Q: What surface does this nanobody cover? Its target is a DUF4164 domain-containing protein from Rhodobacterales.

Target: MSGQSRSIEAILKDRLEVTLQIAEANTTQLRLNQKASGMMVLDLKDERDGVADSAHEDEQARNDAARDANLNKITDLEKKLSALDEELETVITKER

Starting nanobody: ELQLVESGGGLVQAGGSLTVSCAASGFISGNFLMHWSRQAPGKERELVATITPRGYTYYADTVKGRFTISRDNAKNTLYLQMNSLKPEDTAMYYCAREERGPYFNLYWGQGTQVTVSG

Backbone model:
């Protein structure tokens, strides 16, 4: 029943869940960005001191990958949100 | 700049009623979804009510039939009328406004405490 022409309530329920996921992912992105800024300072220090630190470079690479993955997650979630908003508008228009 | 300020919280007896308010600044009237959420000590934040720009509402099952979300666009104020309050409704209550820009943002207020004694 609810799987064919979805009610406004069902759409808003799914939308609320996506909204929470975006909020959580945005918090994660802030943390990863702050970590990346700290690693940039350490890289400048290593160059000044003439020191190569492979463990530091490996963690920077992992953080960069996590940042990219989380950005992709946010992008996908925002696409889901936009689709739910389009679905909601379609349902509202047909009910008029 | 958006600021959300909640007020109206307090201590109320079980079975009682309370209305909390959220005043918004930097407002672009009626174009954004607004929410009420709550968080009790030791629990995850729960979104309890949503109102769309067109006035459609959604309620979590835990509050459906007892809580009413409403908006007064002229006053830039969001309301949550809470009836038949239970001790498990005790929480810090937050309003939130969605903001559209290059990407989705969700802005929260500082919260107002509601304590239901039974």
């Amino acid at each position: 029943m609810s799987g064919q022409s979805r009610s406004i309530e069902a759409i808003l329920k799914d939308r609320l869940e996506v909204t929470l996921q975006i909020a959580e992912a945005n918090t994660t992105q802030l943390r990863l960005n702050q970590k990346a800024s700290g690693m940039m300072v350490l890289d400048l220090k290593d160059e000044r001191d003439g020191v190569a630190d492979s463990a530091h470079e490996d963690e920077q690479a992992r953080n960069d990958a996590a940042r990219d993955a989380n950005l992709n997650k946010i992008t996908d979630l925002e696409k889901k949100l936009s689709a739910l908003d389009e679905e909601l508008e379609t349902v509202i228009t047909k009910e008029r | 700049e958006l600021q959300l300020v909640e007020s109206g919280g307090g201590l109320v007896q079980a079975g009682g009623s309370l209305t909390v308010s959220c005043a918004a600044s930097g407002f672009i009237s009626g174009n954004f979804l607004m929410h009420w959420s709550r968080q009790a000590p030791g629990k995850e934040r729960e979104l309890v009510a949503t109102i769309t720009p067109r006035g459609y509402t959604y309620y979590a099952d835990t509050v459906k039939g007892r809580f009413t979300i409403s908006r007064d666009n002229a006053k830039n104020t969001l309301y949550l009328q809470m009836n038949s309050l239970k001790p498990e409704d005790t929480a810090m209550y937050y309003c939130a406004r969605e903001e559209r820009g290059p990407y989705f943002n969700l802005y929260w207020g500082q919260g107002t405490q509601v304590t239901v004694s039974g």

A: It covers a helical surface where the target's Ile8, Leu12, Leu16, Leu81 and Ile92 lie among charged residues, including Glu9, Lys13, Arg15, Glu78 and Glu89. Numbering is sequential along each chain, not by an antibody scheme. All structures and binding effects here are computed, not measured.

Q: What does Thr52→Val + Glu98→Gln do, in the binder's CDR2 and CDR3?

A: It is predicted to impair binding greatly relative to the parent, the best design so far. In the parent, Thr52 rests on target Leu12, while Glu98 salt-bridges target Arg15 and hydrogen-bonds to Thr19. The variant has no reliable placement. Losing the charge may matter, but neither change is isolated.

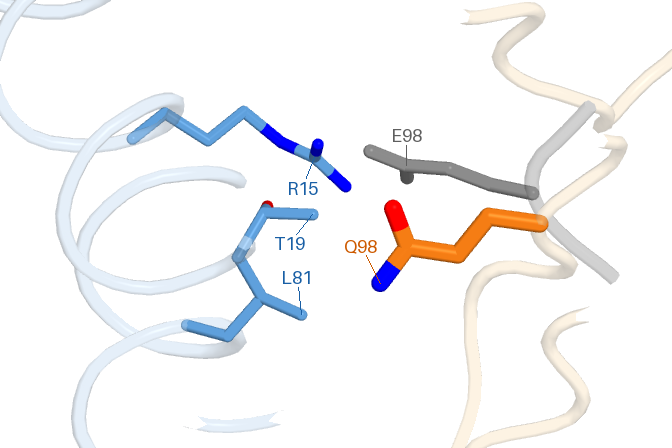
Glu98→Gln, with the old side chain gray, the new one orange, and target Arg15, Thr19 and Leu81 blue. Throughout, dashed lines are the polar contacts of just the one model drawn; the discussion ignores those that don't recur across predictions.

Q: And Tyr58→Phe, in CDR2?

A: This is predicted to impair binding. Tyr58 lies against target Glu9, Leu12, Lys13 and Leu16. Only its hydroxyl is removed, but the modelled complex becomes too uncertain to show why that matters.

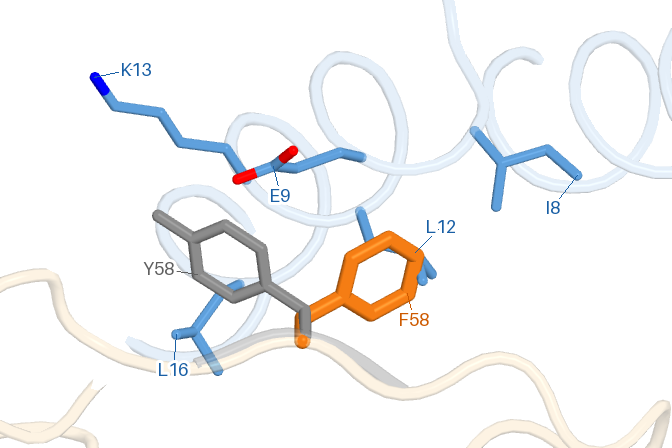
Tyr58→Phe laid onto the parent's pose, with target Ile8, Glu9, Leu12, Lys13 and Leu16.

Q: What about Leu33→Phe, in CDR1?

A: It is predicted to improve binding and becomes the parent. Leucine meets target Arg15, whereas phenylalanine also reaches Asp85 and Leu88. The broader ring plausibly outweighs the loss of binder Glu98's hydrogen bond to target Thr19.

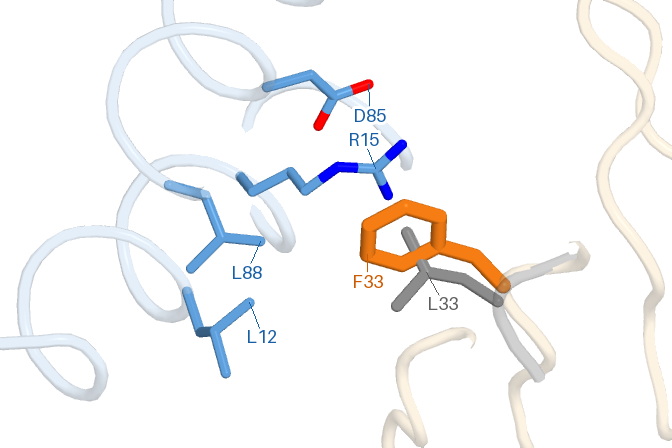
Leu33→Phe beside target Leu12, Arg15, Asp85 and Leu88.

Q: How does Phe32→Tyr + Phe33→Leu fare?

A: The pair is predicted to impair binding sharply. Leu33 keeps target Arg15 but gives up Asp85 and Leu88, and the binder's framework Leu47 leaves target Thr19. Neither ring at 32 touches the target consistently, though an indirect effect is possible.

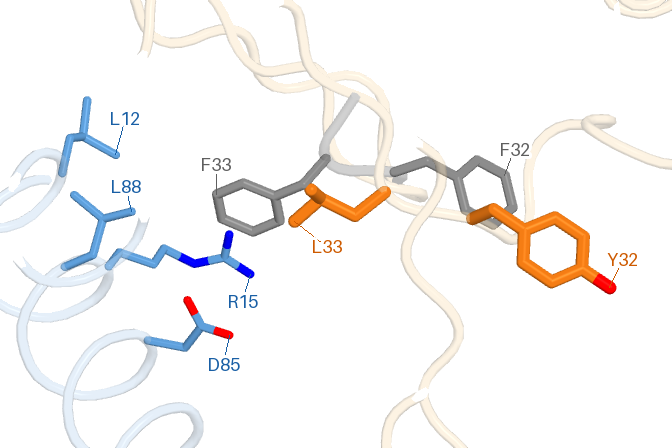
Phe32→Tyr + Phe33→Leu with target Leu12, Arg15, Asp85 and Leu88.

Q: What follows from Tyr103→Gly, in CDR3?

A: Predicted binding is about the same, so the parent stays. Either residue only grazes target Glu78, suggesting that the ring adds little in this parent.

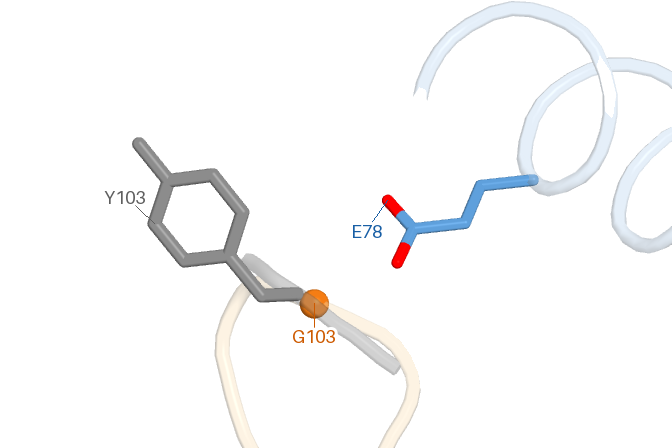
Tyr103→Gly near target Glu78.

Q: And Tyr56→Ile + Arg100→Pro, in CDR2 and CDR3?

A: Together they are predicted to impair binding severely. Tyr56 sits against target Ile8 and Ile92. Arg100, initially paired with target Asp85, has no lasting contact in this parent. The variant cannot be placed confidently; altered packing or a proline-constrained loop could be responsible.

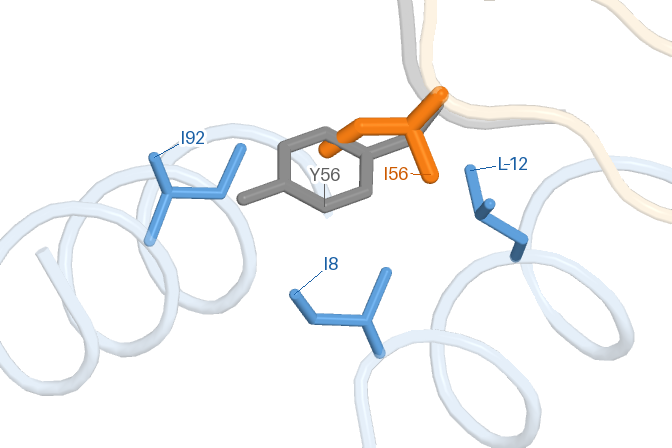
Tyr56→Ile with target Ile8, Leu12 and Ile92.

Q: What does Phe33→Val do?

A: Valine is predicted to impair binding. It retains target Arg15 but loses Asp85 and Leu88, probably because it lacks the ring's reach.

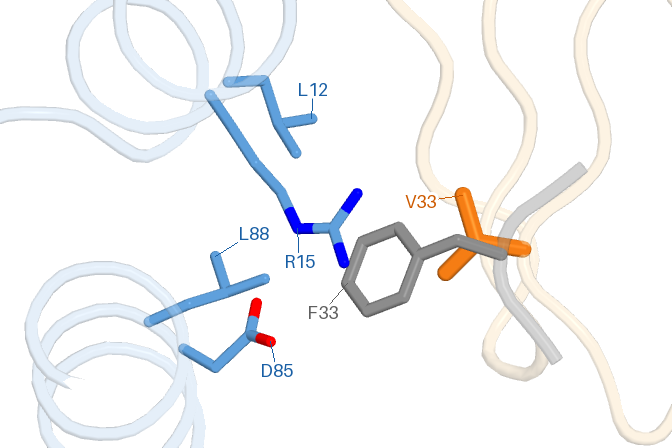
Phe33→Val beside target Leu12, Arg15, Asp85 and Leu88.

Q: How about Phe33→Asn + Arg54→Asp, spanning CDR1 and CDR2?

A: This combination is predicted to impair binding. Asn33 loses the ring's packing and just brushes target Arg15. Residue 54 stays against target Ile92 but trades a salt bridge with Glu89 for one with Arg96. Their separate costs are unknown.

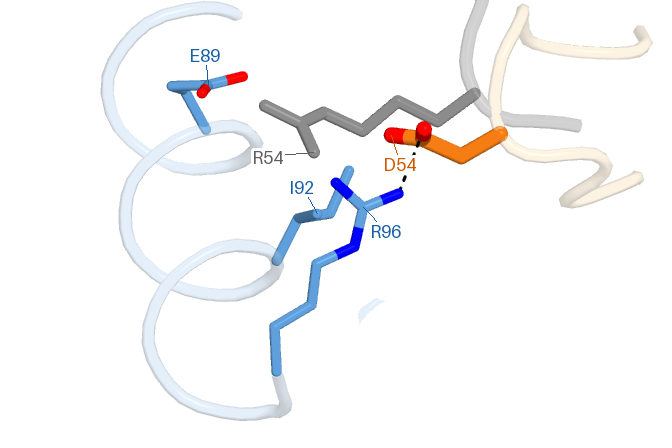
Arg54→Asp with target Glu89, Ile92 and Arg96.

Q: And the trial of Tyr56→Asp + Tyr58→Asn?

A: It is predicted to impair binding. Asp56 keeps target Ile8 but loses Ile92, while Asn58 keeps target Leu12 and Lys13 but loses Glu9 and Leu16. These short polar groups seem, together, to cover the hydrophobic patch poorly.

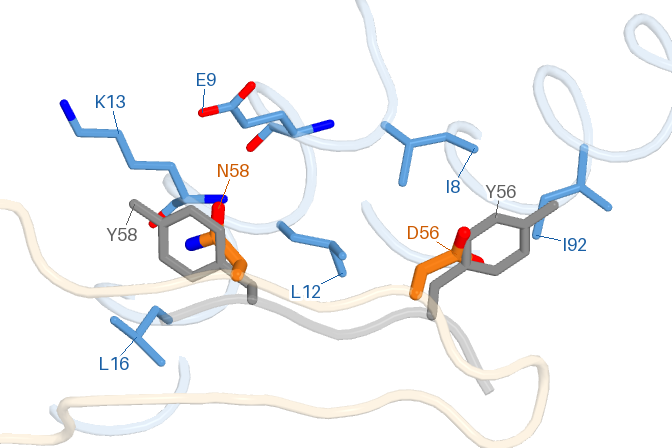
Tyr56→Asp + Tyr58→Asn with target Ile8, Glu9, Leu12, Lys13, Leu16 and Ile92.

Q: What happens with Arg100→Asn?

A: Binding is predicted to stay much the same, and the parent is kept. Neither side chain holds a steady target contact, so the charge appears dispensable here.

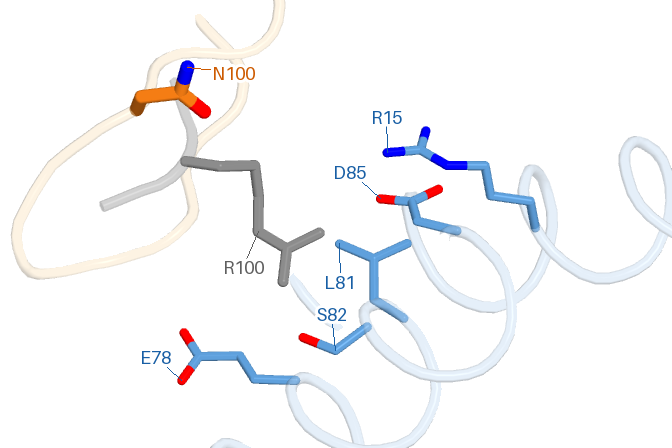
Arg100→Asn with target Arg15, Glu78, Leu81, Ser82 and Asp85.

Q: And Tyr58→Val?

A: This change is predicted to improve binding, and it joins Phe33 in the parent. Valine gives up target Glu9 but still packs against Leu12, Lys13 and Leu16. The binder's framework Asp61 gains a salt bridge to target Lys13, perhaps because compact valine leaves room while preserving hydrophobic contact.

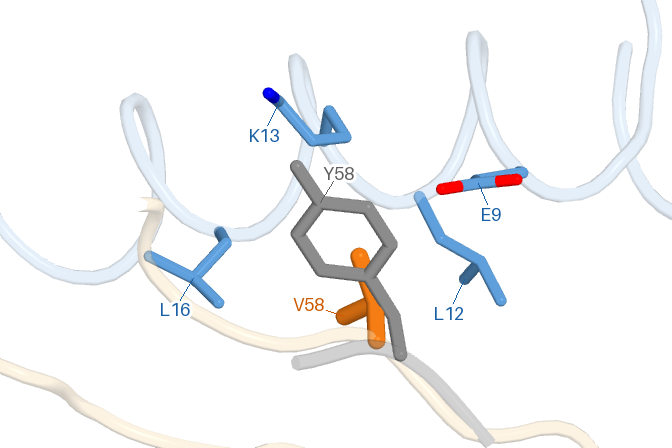
Tyr58→Val beside target Glu9, Leu12, Lys13 and Leu16.

Q: What of Thr57→Arg + Val58→Lys, both in CDR2?

A: They are predicted to impair binding greatly. In the parent, Thr57 skims target Leu12 and Val58 covers target Leu12, Lys13 and Leu16. Positive charges may suit those leucines and that lysine poorly, but no dependable pose emerges to confirm it.

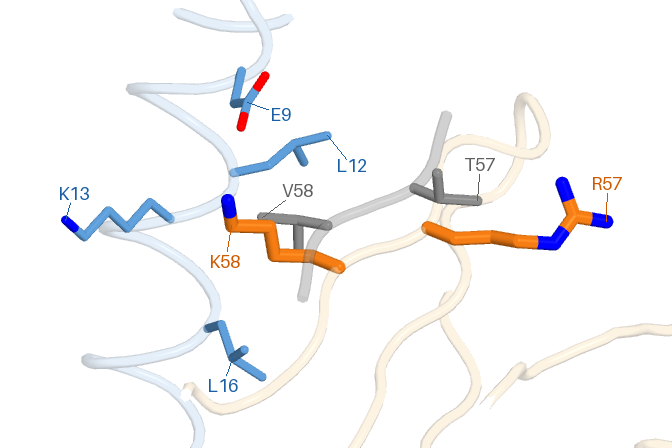
Thr57→Arg + Val58→Lys with target Glu9, Leu12, Lys13 and Leu16.

Q: How does Thr57→Leu fare?

A: Leucine is predicted to impair binding markedly. The light touch on target Leu12 disappears and the binder shifts: its Thr52 also leaves Leu12, and its Asp61 approaches the like-charged target Glu9. Threonine may help position the loop despite its scant contact.

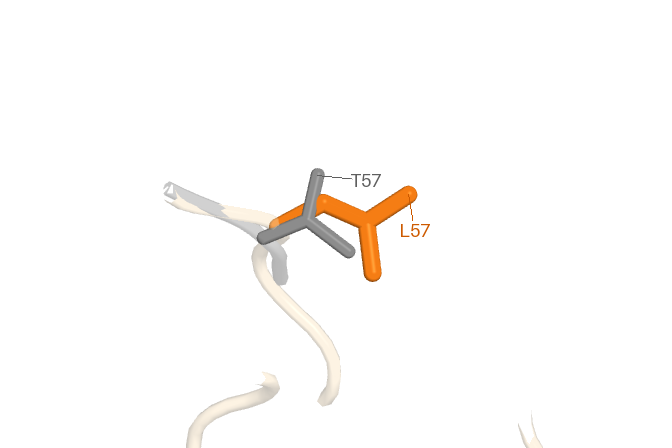
Thr57→Leu, with the parent laid onto the new pose.

Q: And Pro102→Gly, in CDR3?

A: Predicted binding is essentially unchanged, so proline stays. Neither residue engages the target steadily.

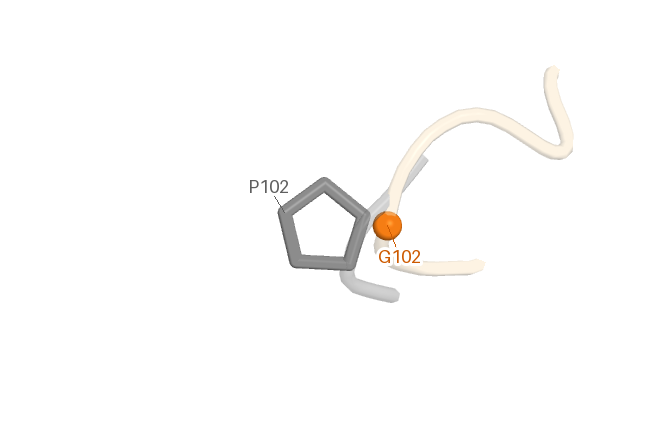
Pro102→Gly in close-up.

Q: What does Tyr56→Met do?

A: It leaves predicted binding about level and is not carried forward. Methionine keeps target Ile8 and Ile92 and adds Leu88, so a flexible hydrophobic chain can apparently stand in for the ring.

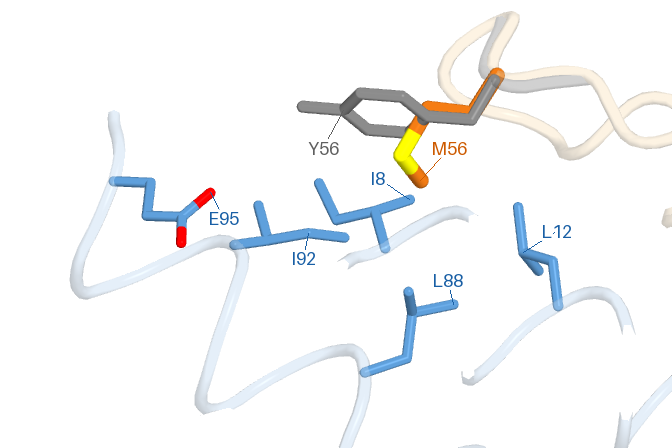
Tyr56→Met with target Ile8, Leu12, Leu88, Ile92 and Glu95.

Q: How about Ser29→Leu + Phe104→His, in CDR1 and CDR3?

A: The pair is predicted to improve binding, and both enter the parent. Residue 29 has no stable target contact either way. His104 loses phenylalanine's packing on target Thr19 and Ile22 but stays against Glu78 and Leu81, keeping the backbone hydrogen bond to Glu78 and adding one from its side chain. Binder Tyr103 now packs against target Glu78, and binder Asn105 hydrogen-bonds to target Asn26. This polar network may explain the gain, though neither change is tested alone.

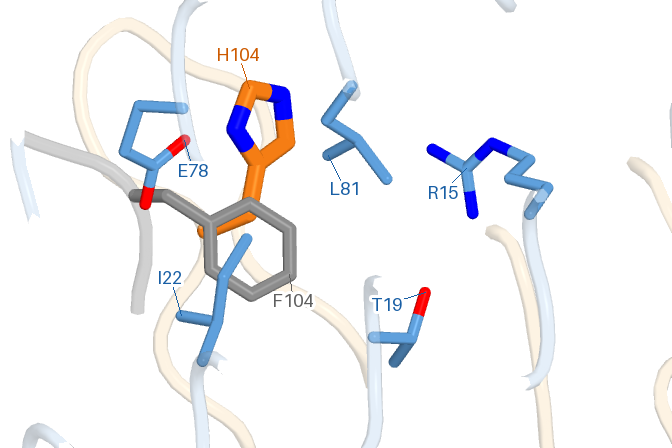
Phe104→His with target Arg15, Thr19, Ile22, Glu78 and Leu81.

Q: And Phe33→Asp + Val58→Leu?

A: These are predicted to impair binding heavily. In this parent, Phe33 rests on target Arg15, and Val58 on target Leu12, Lys13 and Leu16. The variant has no trustworthy placement, so the contacts cannot distinguish loss of the ring from a poor fit of leucine.

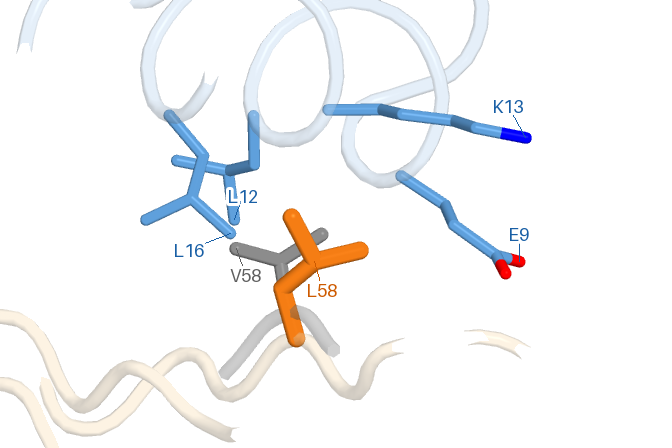
Val58→Leu with target Glu9, Leu12, Lys13 and Leu16.

Q: Which design comes out best overall?

A: The one carrying Ser29→Leu + Leu33→Phe + Tyr58→Val + Phe104→His. Together these are predicted to improve binding greatly over the start, with a confidently modelled interface.

Final nanobody: ELQLVESGGGLVQAGGSLTVSCAASGFILGNFFMHWSRQAPGKERELVATITPRGYTVYADTVKGRFTISRDNAKNTLYLQMNSLKPEDTAMYYCAREERGPYHNLYWGQGTQVTVSG

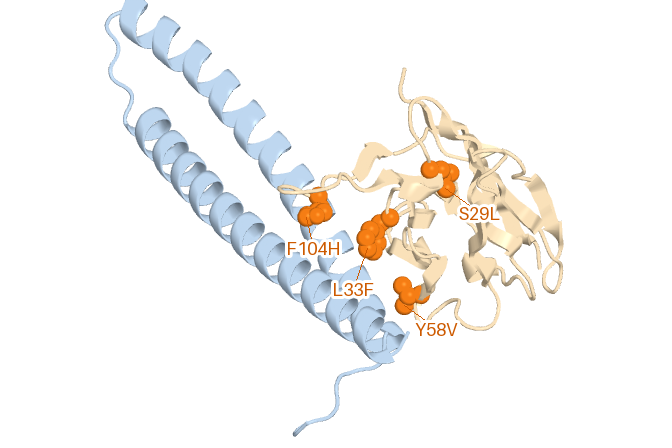
The final complex, with the target pale blue, the binder pale orange and side chains that differ from the start as orange spheres.

Q: What does this target want from a binder?

A: The predictions favor an aromatic ring at binder position 33 against target Arg15, and compact, hydrophobic valine at 58 against target Leu12, Lys13 and Leu16. Tyrosine or methionine at 56 covers target Ile8 and Ile92. Histidine at 104, favored alongside Leu29, offers hydrogen bonding to target Glu78. Around this packing, the best model pairs binder Arg54, Asp61, Lys64 and Glu98 with target Glu89, Lys13, Glu9 and Arg15, respectively.

The predictions disfavor smaller residues at 33, phenylalanine at 58 and leucine in place of Thr57. On the weaker evidence of paired changes, they also discourage short polar residues at 56 and 58, positive charges at 57 and 58, and neutralizing Glu98.